Mutating a minibinder against the plasmid stabilization protein ParE

The target is the plasmid stabilization system protein ParE from Bacteroidales.

Target sequence: MKIKFLIAAEEHLEDIYNSIAGTNEHAAVRLYNDFLDEIDRLRDFPLMAAVEPVLINEPQIFRGLIVKHNYKVIYYIKGDTVYIAAIWDCRQDPKTNRKKIK

Starting minibinder sequence: SRRSEFARELKRLDDRFYEQIKDPGDRRRLVHLFYKFFLLFIKDDQKNMGRVFRKIVELAEKNGLDTSEFVELFREYQ

The two are predicted to dock like this:
Amino acid sequence: MKIKFLIAAEEHLEDIYNSIAGTNEHAAVRLYNDFLDEIDRLRDFPLMAAVEPVLINEPQIFRGLIVKHNYKVIYYIKGDTVYIAAIWDCRQDPKTNRKKIK
Amino acid sequence: SRRSEFARELKRLDDRFYEQIKDPGDRRRLVHLFYKFFLLFIKDDQKNMGRVFRKIVELAEKNGLDTSEFVELFREYQ
């Protein structure tokens, strides 16, 4: 499978990095690497994450890959490509997270 | 796998370069460049990987670091 990031997902990941880097740059680096390592596994295991029930009525079949307990990588599959659509903070209100889908 | 080995070695080199660079500005630039490089690796963007690779080597050499392992790692990946 190919992996493509939507612009919103890259911005979400960068925002998460920046929120941590101000106090602990090494922790921010490791978290960013953990995200990218888990996302890269979708190349071989695109169906590893469950369908996201909050997005069941959307035109795409969205799946939610849990990273580090507090984050969810929202993605869908189209053809030979996994599209990374958003990064959700699971501690935030579900309504706020749903607005992050493009 | 070959991808897993590359990613593991890339992260090891990132950590080692980070520890060796003392200038705060260059250290922050290094962190940003390695993040771009890893993202491009996941996206399979060979052309932009080469561009960022050269920037990392330049920054590391400016700071007196040995880049030979990183150069060999990238050469073997291609």

All structures and changes in binding described here are computational predictions, and none was checked by experiment.

The first mutant changed phenylalanine 38 to leucine and leucine 39 to arginine in the binder's second helix, and it ranked worse than the starting design. It traded a ring for a smaller hydrophobic group and put a positive charge beside it. Neither design had a reliably modelled position on the target, so no contact could account for the difference. The starting design remained the incumbent, the best so far and the basis for the next mutant.

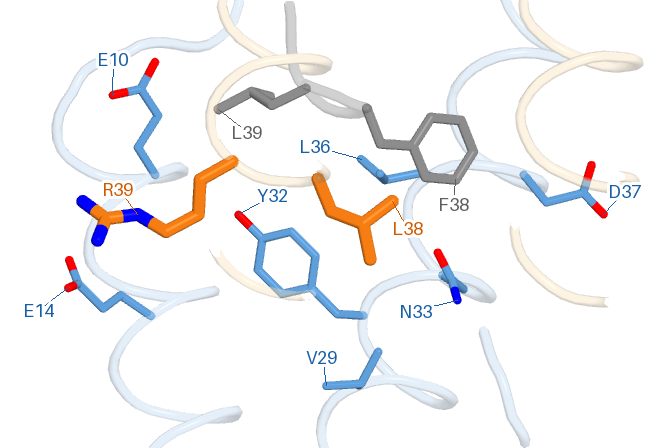
Phenylalanine 38 to leucine and leucine 39 to arginine near target Glu10, Glu14, Tyr32 and Leu36, with old side chains in gray, new ones in orange and target residues in blue. These views use one predicted model apiece and draw its polar contacts as dashes; a bond that most other predictions lack is treated as absent in the text.

Mutating lysine 43 to tryptophan, further along the same helix, lowered the predicted affinity. A large ring can bury plenty of surface if it finds a pocket, but the binder's placement stayed too uncertain to identify one.

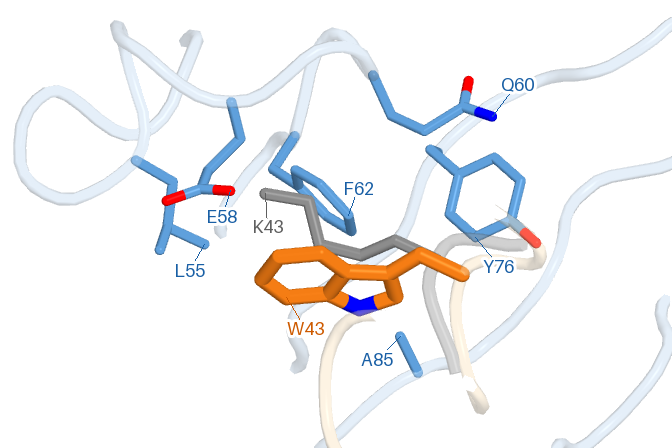
Lysine 43 to tryptophan, with the old binder laid onto the new pose, near target Leu55, Phe62 and Tyr76.

Next door, isoleucine 42 to leucine was expected to hurt. The two side chains differ only in where they branch, and without a dependable model of the complex the loss could not be traced to shape.

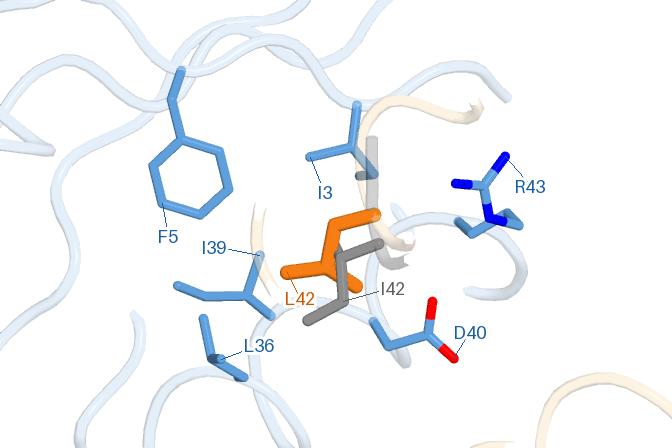
Isoleucine 42 to leucine near target Ile3, Phe5, Leu36 and Asp40.

Phenylalanine 41 to tyrosine together with lysine 43 to asparagine ranked worse. This pair added a hydroxyl and removed a charge in the second helix, while leaving the binding geometry unresolved.

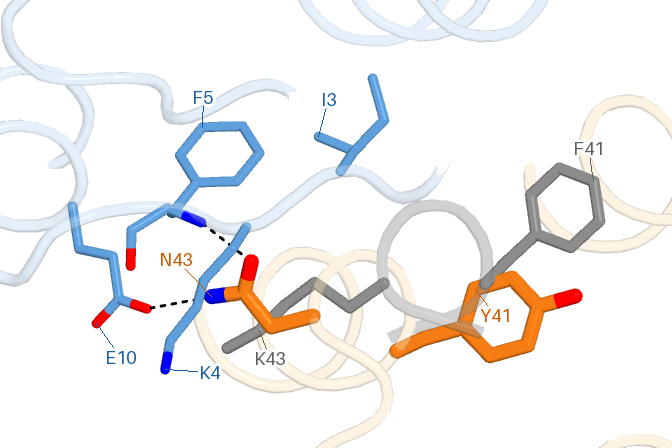
Phenylalanine 41 to tyrosine and lysine 43 to asparagine near target Ile3, Lys4, Phe5 and Glu10.

With tyrosine 18 to glutamine in the first helix and isoleucine 42 to threonine in the second, predicted affinity was lower. Both mutations removed hydrophobic surface, but no trustworthy contacts showed whether that was the cause.

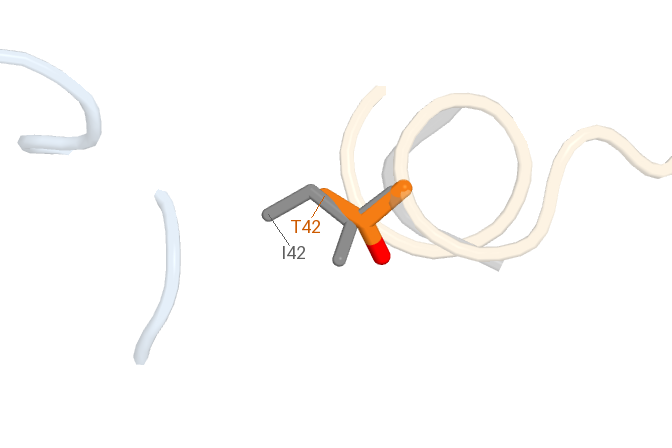
Isoleucine 42 to threonine, with the old binder laid onto the new pose and no target residue near enough to draw.

Arginine 3 to lysine, in the first helix, was combined with valine 31 to tryptophan, in the second, and the mutant ranked below the incumbent. One mutation conserved a charge and the other added considerable bulk. Their effects could not be separated, and the docking remained doubtful.

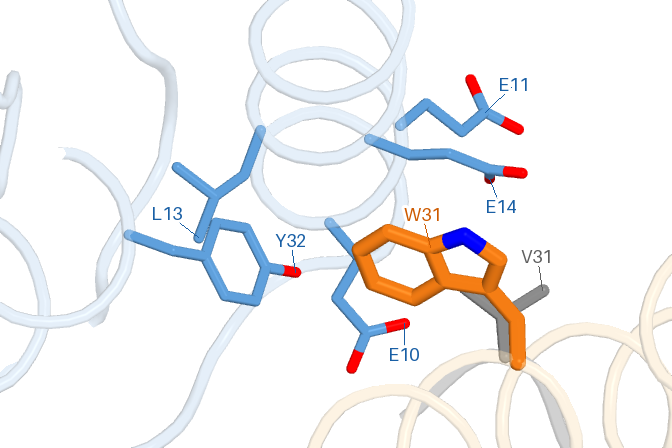
Valine 31 to tryptophan, with the old binder laid onto the new pose, near target Glu10, Leu13, Glu14 and Tyr32.

The pairing of tyrosine 35 to tryptophan with leucine 39 to asparagine was expected to hurt. It enlarged an aromatic residue and made the position one helical turn away polar, without producing a credible arrangement of the two proteins.

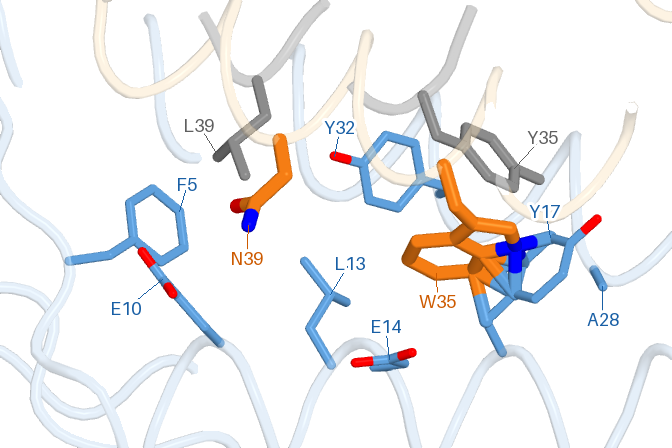
Tyrosine 35 to tryptophan and leucine 39 to asparagine near target Phe5, Glu14, Tyr17 and Tyr32.

Tested alone, isoleucine 42 to threonine ranked worse. This smaller, more polar side chain was therefore unfavorable even without the mutation at binder position 18, although there were still no reliable contacts to say why.

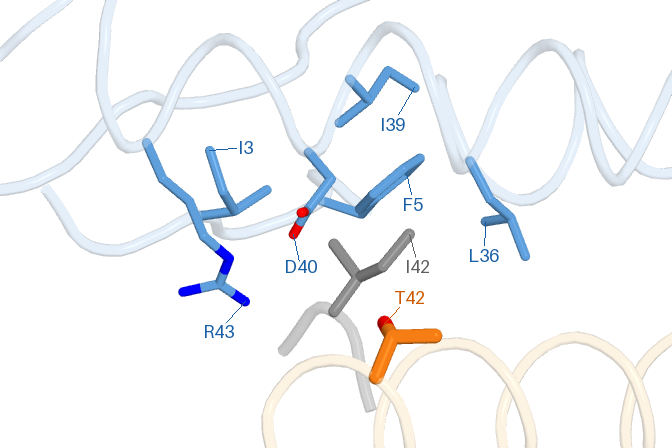
Isoleucine 42 to threonine near target Ile3, Phe5, Leu36 and Asp40.

Arginine 27 to alanine, early in the second helix, gave a lower predicted affinity. Alanine suits a helix but offers neither the reach nor the charge of arginine. The model of the complex was again uncertain, and the starting design stayed the incumbent.

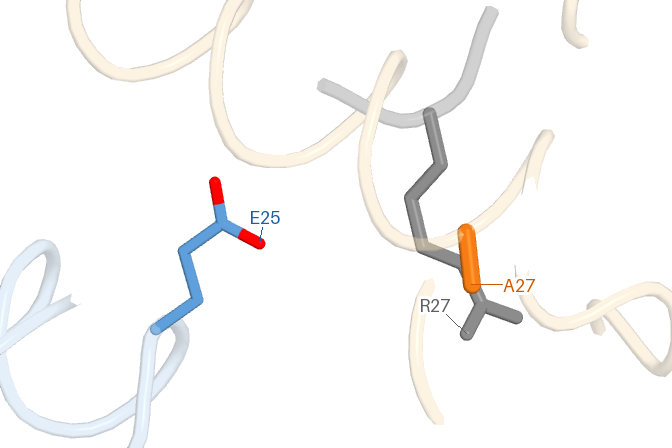
Arginine 27 to alanine near target Glu25.

Tyrosine 35 to lysine ranked far better and became the new incumbent. The binder now had a well-defined place on the target. From the second helix, Lys35 formed a salt bridge with target Glu14 and lay against target Tyr17 and Tyr32. Lysine has a slender, flexible hydrocarbon stem that can run alongside aromatic rings and a charged tip that can reach an acid. It may have fitted a space that the rigid tyrosine could not, though this single mutant did not distinguish shape from charge.

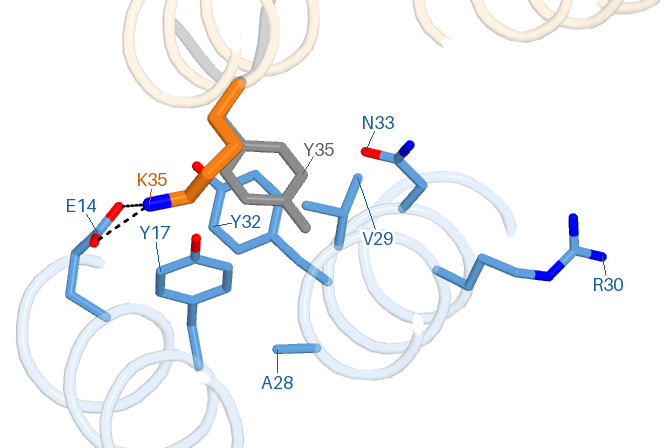
Tyrosine 35 to lysine near target Glu14, Tyr17, Val29 and Tyr32.

On this new background, leucine 39 to arginine made the predicted affinity far lower. Leu39 had rested against target Phe5, Glu10 and Leu36, and with arginine the whole complex became uncertain again. The nearby acid might have seemed a good partner for arginine, but the site was largely hydrophobic and probably could not accommodate a long, charged side chain.

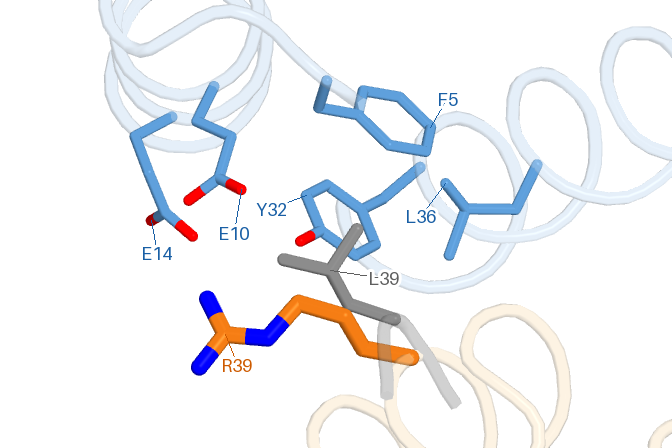
Leucine 39 to arginine near target Phe5, Glu10, Tyr32 and Leu36.

Glutamate 19 to aspartate, in the first helix, was expected to help and was carried forward along with Lys35. The mutation shortened the side chain while keeping its negative charge. Neither residue made a consistent contact with the target, so the interface did not explain the gain.

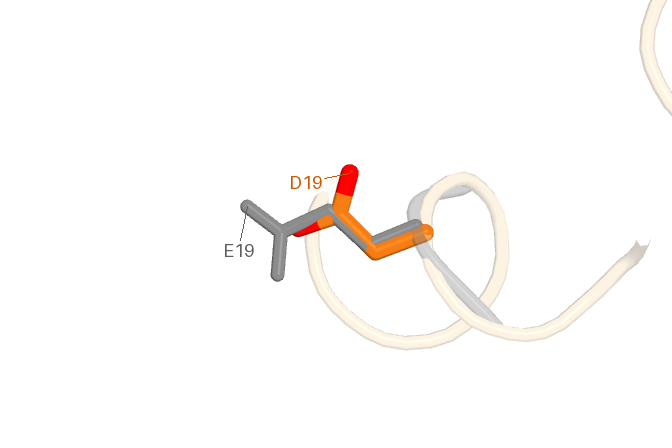
Glutamate 19 to aspartate, with no target residue near enough to draw.

A mutant carrying lysine 11 to glutamine and lysine 35 to arginine ranked worse than the incumbent. In the first helix, Gln11 still touched target Asn33 but lacked the salt bridge that Lys11 had made with target Asp37. Binder Arg35 kept the lysine's contacts, namely the salt bridge to Glu14, the packing on Tyr17 and Tyr32, and a backbone hydrogen bond to Tyr32. It also added a hydrogen bond to target Tyr17. The lost charge pair at position 11 was a plausible cause, but the bulkier tip of arginine could equally have been at fault.

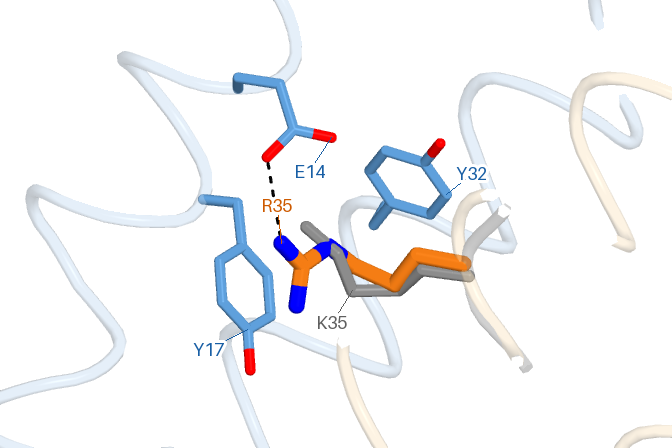
Lysine 35 to arginine near target Glu14, Tyr17 and Tyr32.

Lysine 35 to methionine left the predicted affinity about the same, and the lysine was retained. Methionine gave up the salt bridge to target Glu14 but preserved the packing against target Tyr17 and Tyr32 and the backbone hydrogen bond to Tyr32. Elsewhere, binder Ile42 picked up a contact with target Ile3, which may have offered some compensation. The charge at position 35 thus appeared dispensable. What lysine and methionine share, and the original tyrosine lacked, is a narrow, flexible chain, so shape was the likelier source of the earlier large gain.

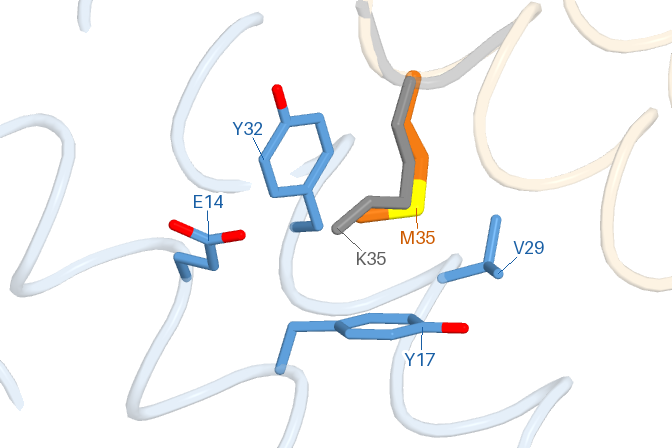
Lysine 35 to methionine near target Glu14, Tyr17, Val29 and Tyr32.

Valine 31 to isoleucine combined with lysine 43 to glutamate ranked better, and both mutations entered the incumbent. Val31 had only grazed target Tyr17, Glu25 and Val29, whereas isoleucine, one carbon larger, packed against them. Binder Lys43 had touched target Phe5 and formed a salt bridge with target Glu10. Glutamate turned that pairing into a close approach of like charges, but it lay against Lys4 and Phe5 on the target's strand and hydrogen bonded to the Phe5 backbone.

Other contacts shifted as well. Binder Tyr18 gained packing on target Glu25 and binder Ile42 on target Ile3, while binder Leu39 lost touch with target Leu36. Closer packing and the backbone hydrogen bond may have outweighed the repulsion, but neither mutation was tested alone, so neither could take the credit.

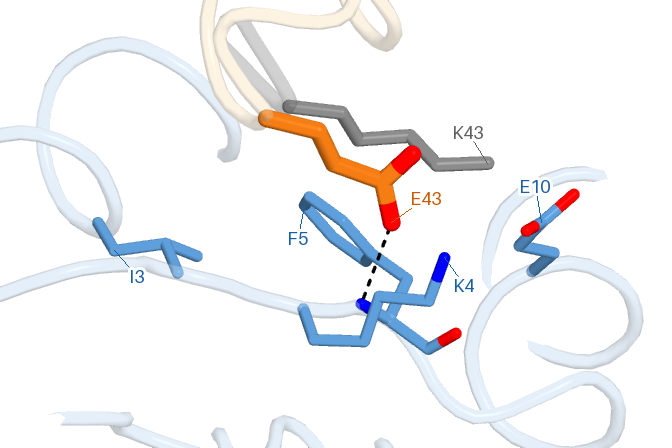
Lysine 43 to glutamate near target Ile3, Lys4, Phe5 and Glu10.

Tyrosine 18 to asparagine ranked about level with the incumbent and was not adopted. Tyr18 had hydrogen bonded to target Glu25 and packed on Glu25 and His26, while the shorter asparagine made no lasting contact. Binder Ile31 also lost its packing on target Tyr17 and Val29. The contacts did not explain why so much could be lost at so little cost, a reminder that a visible interaction need not contribute much.

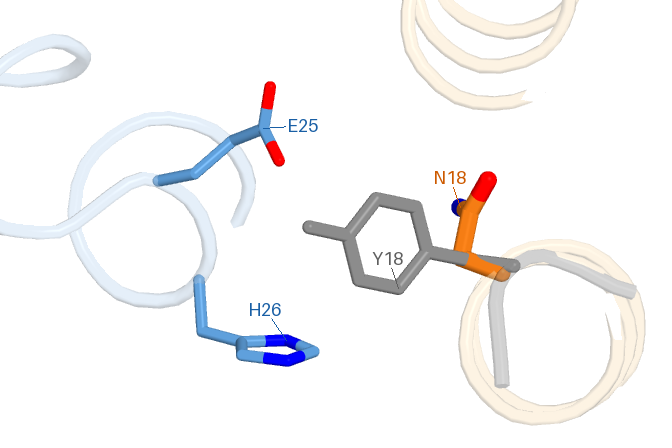
Tyrosine 18 to asparagine near target Glu25 and His26.

Isoleucine 31 to tyrosine was expected to hurt, and the isoleucine stayed. The tyrosine still packed on target Glu25 and Val29 and added a hydrogen bond to target His26, but it no longer met target Tyr17. Since that contact had just been lost in another mutant with little effect, the ring's bulk or shape may have been the greater problem.

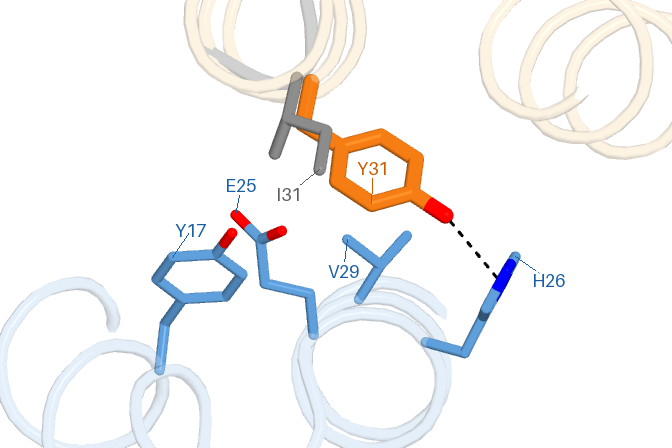
Isoleucine 31 to tyrosine near target Tyr17, Glu25, His26 and Val29.

The best design overall carried glutamate 19 to aspartate, valine 31 to isoleucine, tyrosine 35 to lysine and lysine 43 to glutamate. It ranked far better than the starting design, and its interface was modelled with confidence.

Final minibinder sequence: SRRSEFARELKRLDDRFYDQIKDPGDRRRLIHLFKKFFLLFIEDDQKNMGRVFRKIVELAEKNGLDTSEFVELFREYQ

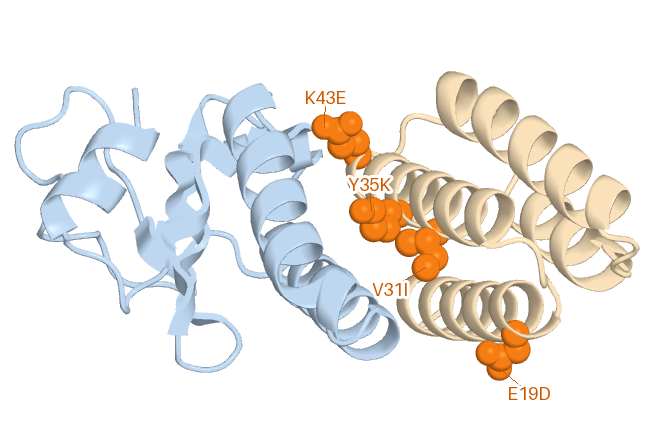
The whole final complex, with the target in pale blue, the binder in pale orange and side chains that differ from the start as orange spheres.

Against this target, the predictions favored an interface carried mainly by one face of the binder's second helix. The clearest preferences were for a slender, flexible lysine or methionine at position 35, beside target Tyr17 and Tyr32, and for leucine at 39, against target Phe5. Around them, binder Phe38 packed on target Asn33 and Leu36, and binder Ile42 on target Ile3, Phe5, Leu36 and Asp40, with a backbone hydrogen bond to target Arg43. Isoleucine at 31 and glutamate at 43 were favored as a pair, the first packing near target Val29 and the second meeting the backbone of the target's strand.

The first helix supplied positive charges for the target's acids, with binder Arg3 pairing with Asp40, despite the nearby target Arg43, and binder Lys11 with Asp37. Their individual value was not isolated. Binder Tyr18 appeared replaceable, and Asp19 was favored for no evident reason. The predictions argued against arginine at 39 and against aromatic rings at 31 and 35. Leucine and threonine at 42 were also disfavored, though only while the binder's placement was uncertain. Overall, side chains that fitted the target's hydrophobic and aromatic surface seemed to matter more than an extra hydrogen bond or salt bridge.